Interviewer: The target is inorganic pyrophosphatase from Actinomycetes: MTGTSDRYFAALDELVGTSRVVIDRPAGTAHPRVPQAIYPLDYGYLDGTTGGDGDGIDVFVGVEEGLGVVGVLLTADVAKRDVEVKVLLDCSALEIVAARAFVSEVLEIGGVLVRRSPEREQAG

The starting nanobody, numbered sequentially along its chain, is: QVQLQESGGGLVQAGGSLRLSCAASGTISGGSVSGWYRQAPGKEREFVAAISRRGFTNYADSVKGRFTISRDNAKNTVYLQMNSLKPEDTAVYYCAVLELTPRDGRRRLYWGQGTQVTVSS

Predicted starting complex, target first:
């Protein structure tokens, strides 16, 4: 069902394009509840959207301006009893791994990477 | 100040295998991601594979299932096992390390000098 995945990322493109990206955890700053966890990328939210915690949809922002939405991290945190979607915006291939490692290795949260297909994106 | 040295390149027949190594020297922050890129003549440098310190990986679609990235943290070395090699894999392979510097927010990207891989028909 590749059409369903294409619609998901197209909807995220629209949400990003019609929302203000707010960075409230710049790279190098500590996680508010896990002080030893240092954000490897700029992290924030899409203002005007609703995410899993009632605030805007979470986003990691890389340095490849114009690259757009390259994937999402799907997180399930048993201790918090929640699931979330974290958008990967303008992330290089190395930055995608950095974001995944932060969630899974540093925060130790269950996380699944769903990459947007680069060759499918260009073929369309 | 990270210095990267690739090794293991060479000439191999199609269908063969090679193992590339990237040894890192100097100080690496605890937050880093290591990877491989390649550049064929007349083409742009392209992503091949990446690995986090604990082993999370990302592969280019063109190499998935044929290449395996791994690391030895004790030796500060990252490996690329390349199987089922094809002529289109011919390129200079570059090691890359994304070093994360938490306090100043600066991310540093280091490159090796590259190692040639040539796959003949």
């Amino acid at each position: 069902m590749t059409g369903t995945s294409d619609r998901y990322f197209a909807a995220l493109d629209e949400l990003v394009g019609t929302s203000r990206v707010v960075i409230d955890r710049p790279a190098g700053t500590a996680h508010p509840r896990v002080p030893q966890a240092i954000y490897p990328l700029d992290y924030g939210y899409l203002d005007g959207t609703t995410g899993g915690d009632g605030d805007g949809i979470d986003v990691f922002v890389g340095v490849e301006e114009g690259l757009g939405v390259v994937g999402v991290l799907l997180t399930a945190d048993v201790a918090k009893r929640d699931v979330e979607v974290k958008v990967l915006l303008d992330c290089s291939a190395l930055e995608i791994v950095a974001a995944r490692a932060f969630v899974s290795e540093v925060l130790e949260i269950g996380g699944v990477l769903v990459r947007r297909s680069p060759e499918r994106e260009q073929a369309g | 100040q990270v210095q990267l040295q690739e090794s293991g390149g060479g000439l191999v027949q199609a269908g063969g295998s090679l193992r590339l190594s990237c040894a890192a020297s100097g100080t690496i922050s605890g937050g880093s991601v290591s990877g491989w890129y390649r550049q064929a003549p007349g083409k742009e440098r392209e992503f091949v594979a990446a690995i986090s310190r604990r082993g999370f990986t990302n592969y280019a679609d063109s190499v998935k299932g044929r290449f395996t990235i791994s690391r030895d943290n004790a030796k500060n070395t990252v490996y690329l096992q390349m199987n089922s090699l094809k002529p289109e894999d011919t390129a200079v392979y570059y090691c890359a390390v994304l070093e994360l510097t938490p306090r100043d927010g600066r991310r540093r990207l280091y490159w090796g000098q590259g190692t040639q891989v040539t796959v003949s028909s």

Designer: Every structure and binding outcome here is a computed prediction, with nothing measured experimentally.

Interviewer: What does N58D+G105R do to affinity?

Designer: It raises predicted affinity greatly, making this the reference, our best design so far. In CDR2, Asn58 only grazes the target, whereas Asp58 forms salt bridges with target Arg100 and Arg115, although binder Tyr59 and Asp61 lose their bonds to the latter. Binder position 105 makes no steady contact either way, so charge pairing is the likelier explanation, though not isolated.

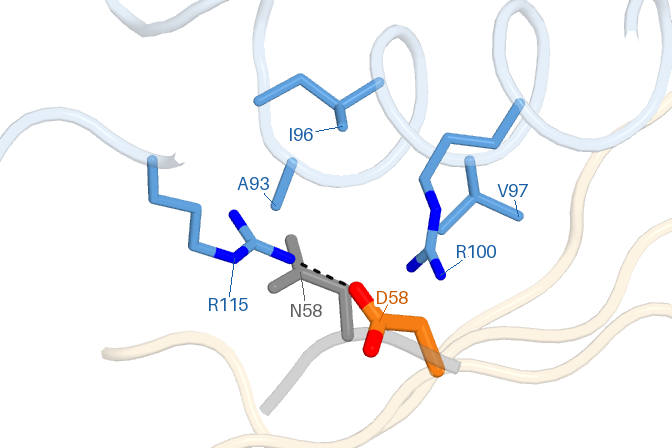
N58D, old side chain gray and new orange, beside target Val97, Arg100 and Arg115 in blue. In every panel, a dashed line is a polar contact in that particular model; the discussion ignores those that don't recur across predictions.

Interviewer: Any binding benefit from V33Y+G35Y?

Designer: None; it's a large predicted liability. In CDR1, Val33 nestles against target Leu94, Val97 and Ala98, while Gly35 skims Leu94. The variant has no reliable placement, perhaps because two aromatic rings cannot fit against that helix.

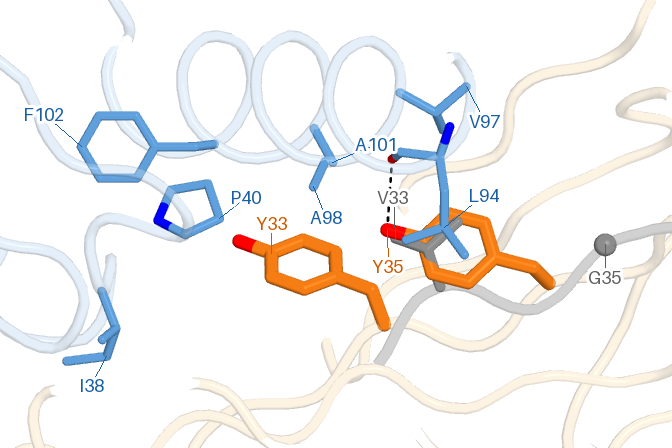
V33Y+G35Y with target Leu94, Val97 and Ala98.

Interviewer: If built, would S34G+G35M beat the reference at binding?

Designer: Probably not; it's expected to fall far short. Both original residues lightly touch target Leu94, and the variant finds no convincing fit. Methionine may crowd that spot, or the new glycine may loosen CDR1.

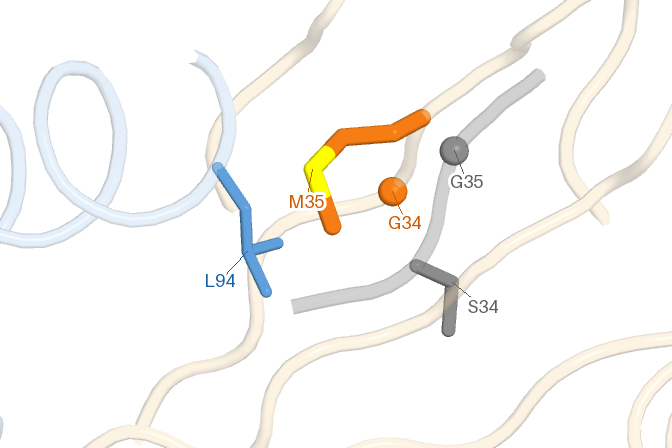
S34G+G35M beside target Leu94.

Interviewer: Predict the consequence of T101K+L109W for target engagement.

Designer: Probably much weaker engagement. In CDR3, Lys101 loses threonine's contact with target Gly28, while Trp109 presses on target Leu94, which leucine only brushes. The binder shifts and its Asp58 loses target Arg100, suggesting the added bulk displaces it.

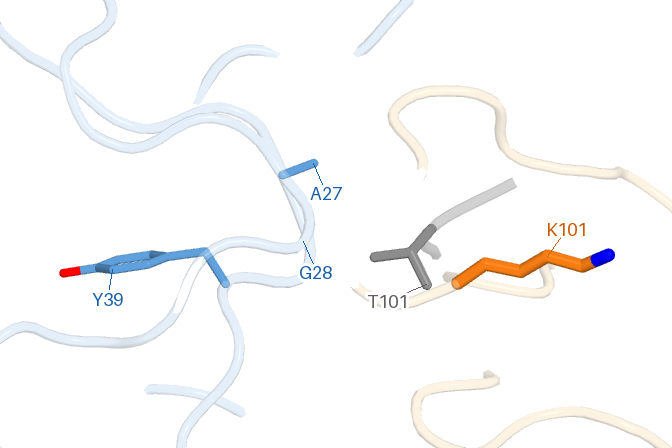
T101K with target Ala27, Gly28 and Tyr39.

Interviewer: How does V33R+S52N+R54G+F56M affect affinity?

Designer: It sharply reduces predicted affinity. The variant replaces Val33's hydrophobic fit and Phe56's ring against target Arg100, Ala101 and Glu105. Burying a charge at binder position 33 could be costly, but without a trustworthy pose the cause stays open.

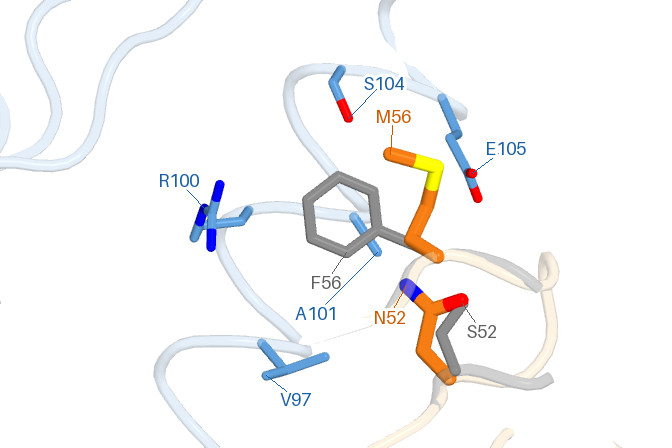
S52N+F56M, overlaid on the reference pose, with target Arg100, Ala101 and Glu105.

Interviewer: Does binding gain from S52G+L100Y?

Designer: No, it's predicted to suffer. Gly52 loses serine's light touch on the target helix. Tyr100 trades leucine's contacts with target Pro40 and Ala98 for Gly28, which binder Thr101 relinquishes, plausibly a poor exchange of hydrophobic surface.

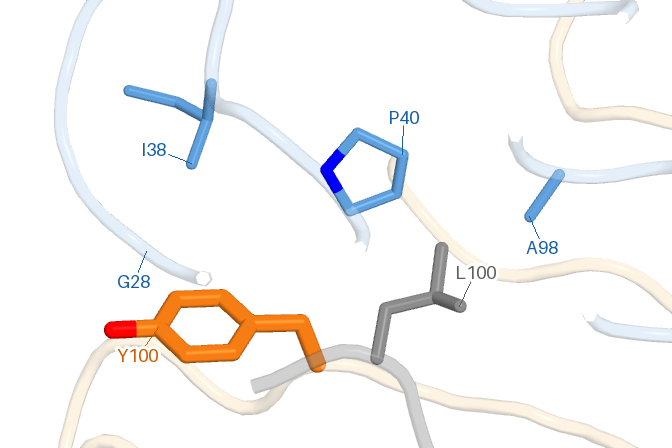
L100Y with target Gly28, Pro40 and Ala98.

Interviewer: Is V33L+G55P expected to outbind the reference?

Designer: No; it's predicted to be far worse, with no dependable pose. Even leucine may be too large for valine's place against target Leu94, Val97 and Ala98. Alternatively, proline may distort CDR2 where glycine skirts target Glu105.

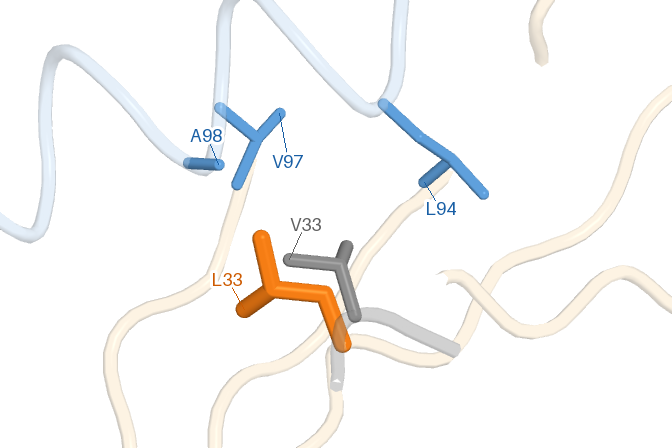
V33L with target Leu94, Val97 and Ala98.

Interviewer: What engagement do you predict for G31L+F56L?

Designer: Probably stronger, and this becomes the reference. Leu31 gives CDR1 a hydrophobic contact with target Ile38 that glycine lacks. Leu56 still leans on target Arg100, and its backbone hydrogen-bonds to target Glu105, which binder Arg54 also engages. Together these apparently outweigh losses that include Asp58's bridge to target Arg100.

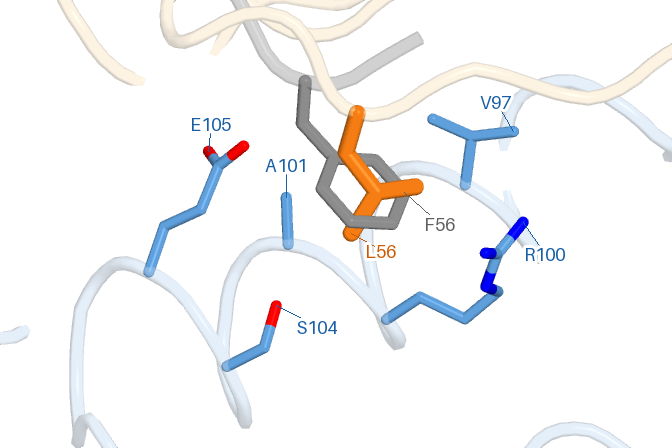
F56L with target Arg100, Ala101 and Glu105.

Interviewer: What happens to affinity with S52Y+R54W+T57D+A96V?

Designer: It's predicted to drop. Ser52 and Arg54 hydrogen-bond to target Glu105, and Thr57's backbone to target Arg100; their replacements lose those bonds. New packing, Tyr52 on target Ala101 and Val96 on target Leu94, seems insufficient compensation.

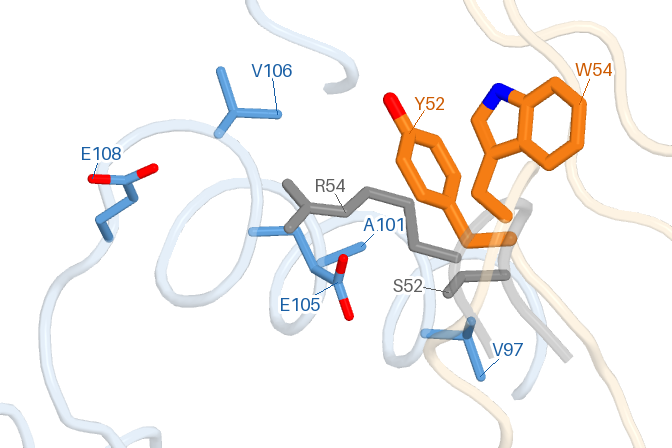
S52Y+R54W with target Ala101 and Glu105.

Interviewer: Any benefit from D58N+R107K?

Designer: None; predicted binding weakens. Asn58 rests on target Val97 but loses the bridge to Arg115, which binder Asp61 picks up. Lys107 keeps arginine's charge but neither its packing on target Leu41 nor its bridge to Glu95, so charge alone seems inadequate there.

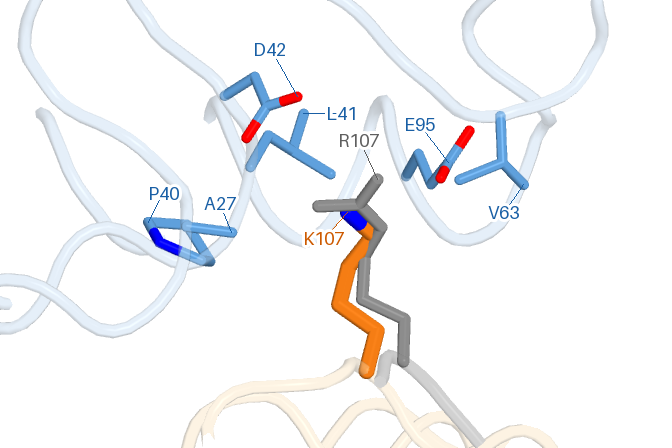
R107K with target Leu41 and Glu95.

Interviewer: Assuming S52D+L56K+T57S+L98R were built, would it be predicted to beat the reference?

Designer: No; predicted binding is far worse, and no credible pose emerges. Arg98 puts a charge where leucine lies against target Leu94 and Glu95. Asp52 may repel serine's partner, target Glu105. Neither effect is separated from the other changes.

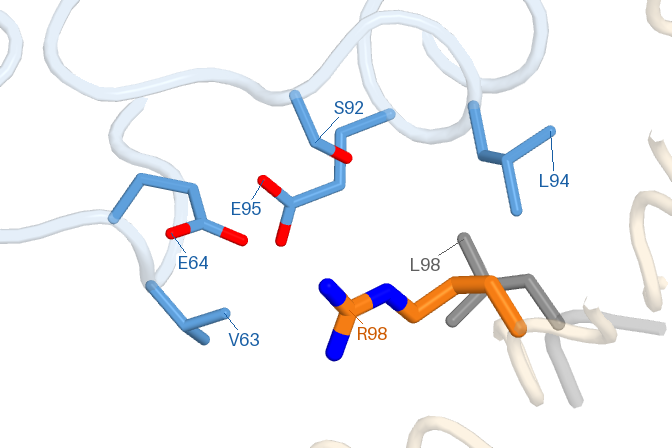
L98R with target Leu94 and Glu95.

Interviewer: Predict what L31I+G55N means for engagement.

Designer: Probably little or no change, so the reference stays. Ile31 keeps target Ile38 and adds Pro40, while Asn55, like glycine, only grazes target Glu105. Both substitutions appear tolerated.

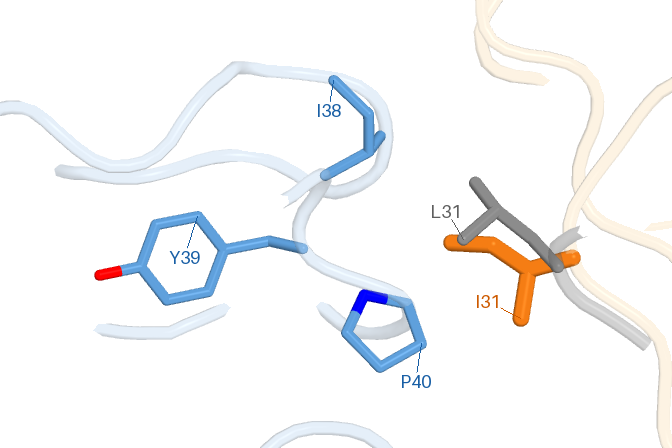
L31I with target Ile38 and Pro40.

Interviewer: What does D58S+L98G do to affinity?

Designer: It greatly reduces modelled affinity. Ser58 replaces the salt bridge to target Arg115 with a hydrogen bond, and Gly98 gives up leucine's packing against target Leu94 and Glu95. Either loss could matter.

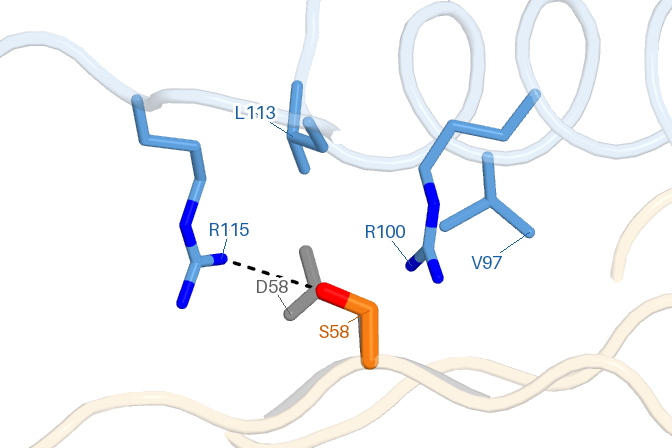
D58S with target Arg100 and Arg115.

Interviewer: Is L56Y+L109G any help to binding?

Designer: No, it's a major predicted setback. Tyr56 gains target Val97 and a hydrogen bond to Arg100, but loses the backbone bond to Glu105. Gly109 loses a faint touch on target Leu94. These contacts don't readily explain so large a drop.

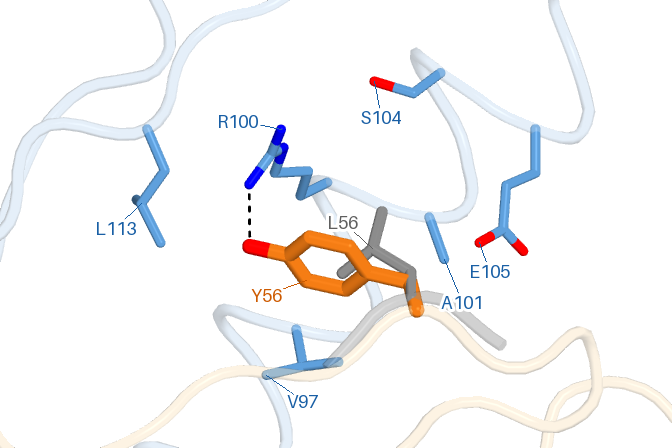
L56Y with target Val97, Arg100 and Glu105.

Interviewer: Would a G35I+R54Q variant beat the reference?

Designer: Probably not; it's expected to bind far more weakly. Gln54 stays against target Glu105 without arginine's hydrogen bond. Ile35 presses on target Leu94, but the binder shifts and its Val33 and Tyr37 lose that residue. This again suggests little room at binder position 35.

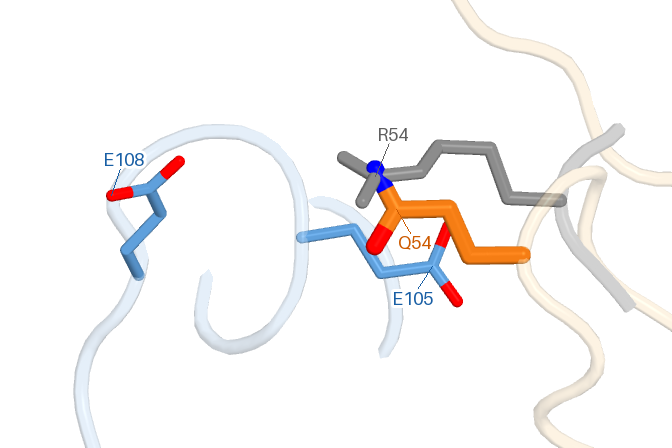
R54Q with target Glu105 and Glu108.

Interviewer: How should L56F+D58S affect engagement?

Designer: Expect it to be much weaker. Phe56 adds packing on target Ala101 but lacks leucine's backbone bond to target Glu105, and binder Arg54 loses its bond there too. Ser58 hydrogen-bonds to target Arg100 instead of bridging to Arg115. The lost polar interactions may be responsible.

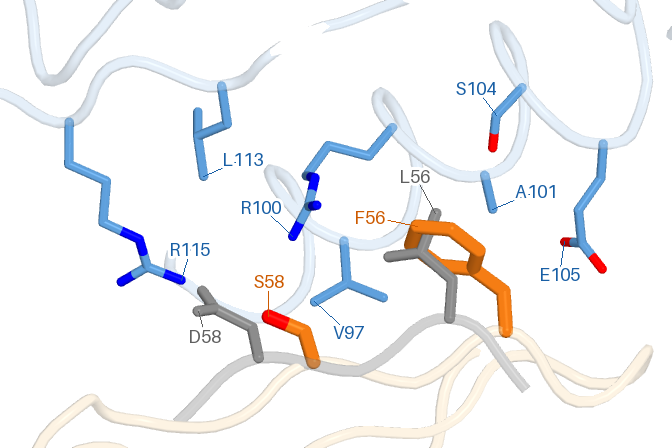
L56F+D58S with target Arg100, Glu105 and Arg115.

Interviewer: Where does L31G+S52P+L98F+L100F leave affinity?

Designer: Lower, by prediction. Both phenylalanines reach more target surface than the leucines, but Gly31 loses target Ile38, Pro52 swaps its hydrogen bond with target Glu105 for packing, and binder Arg107 switches from target Glu95 to Asp42. Broader contact apparently doesn't compensate.

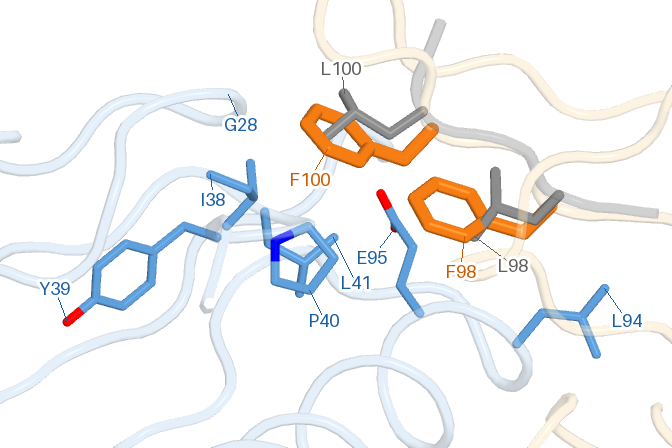
L98F+L100F with target Gly28, Pro40, Leu41 and Leu94.

Interviewer: Any binding benefit from S34T+R54G+R106E+R107L?

Designer: Yes, a predicted benefit, and this becomes the reference. Leu107 gives up the bridge to target Glu95 but covers Pro40 as well as Leu41. Gly54 bonds to target Glu105 through its own backbone, and binder Leu31 settles against target Ala98, Ala101 and Phe102. Thr34 and Glu106 make no lasting contact. Better hydrophobic fit may explain the gain, though no change is isolated.

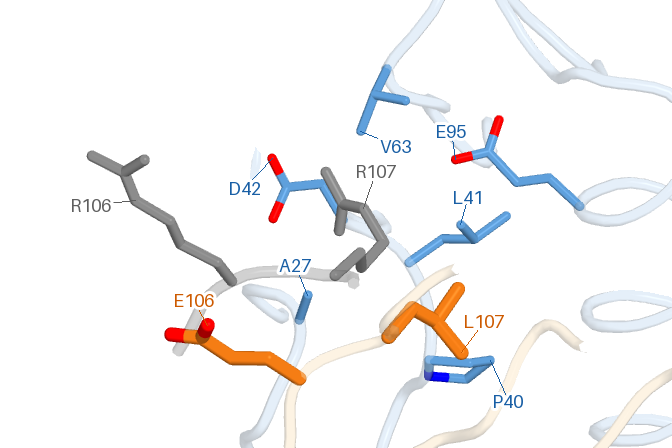
R106E+R107L with target Pro40, Leu41 and Glu95.

Interviewer: Which design is best overall?

Designer: The one carrying G31L+S34T+R54G+F56L+N58D+G105R+R106E+R107L, predicted to bind far better than the start, with a confidently modelled interface: QVQLQESGGGLVQAGGSLRLSCAASGTISGLSVTGWYRQAPGKEREFVAAISRGGLTDYADSVKGRFTISRDNAKNTVYLQMNSLKPEDTAVYYCAVLELTPRDRELRLYWGQGTQVTVSS

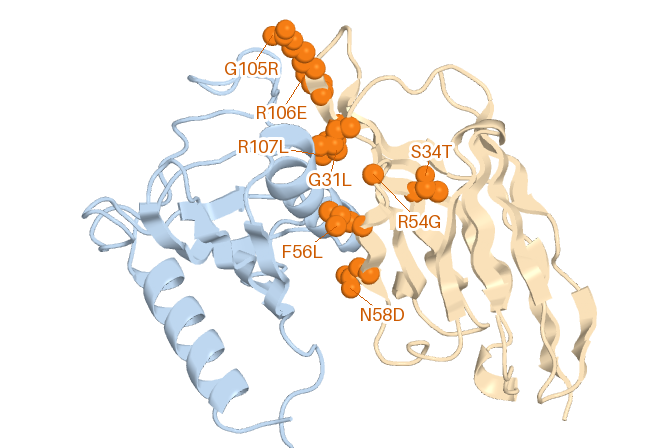
The final complex, target pale blue and binder pale orange, with side chains that differ from the start as orange spheres.

Interviewer: What does this target want from a binder?

Designer: The predictions favor compact hydrophobic side chains against the target helix from Ala93 to Phe102: binder Leu31, Val33 and Leu98, supported by framework Tyr37 and Phe47. Along the target's loop at Ile38, Pro40 and Leu41, they favor packing from binder Leu100, Arg105 and Leu107.

In CDR2, they favor an acidic Asp58 facing target Arg115, a small Ser52 hydrogen-bonding to target Glu105, leucine at 56, and backbone bonds from Gly54 and Thr57 to target Glu105 and Arg100, respectively.

They disfavor variants that enlarge binder positions 33 or 35, remove the charge at 58, or put glycine or arginine at 98. Because the changes come in groups, each single-position preference remains an inference.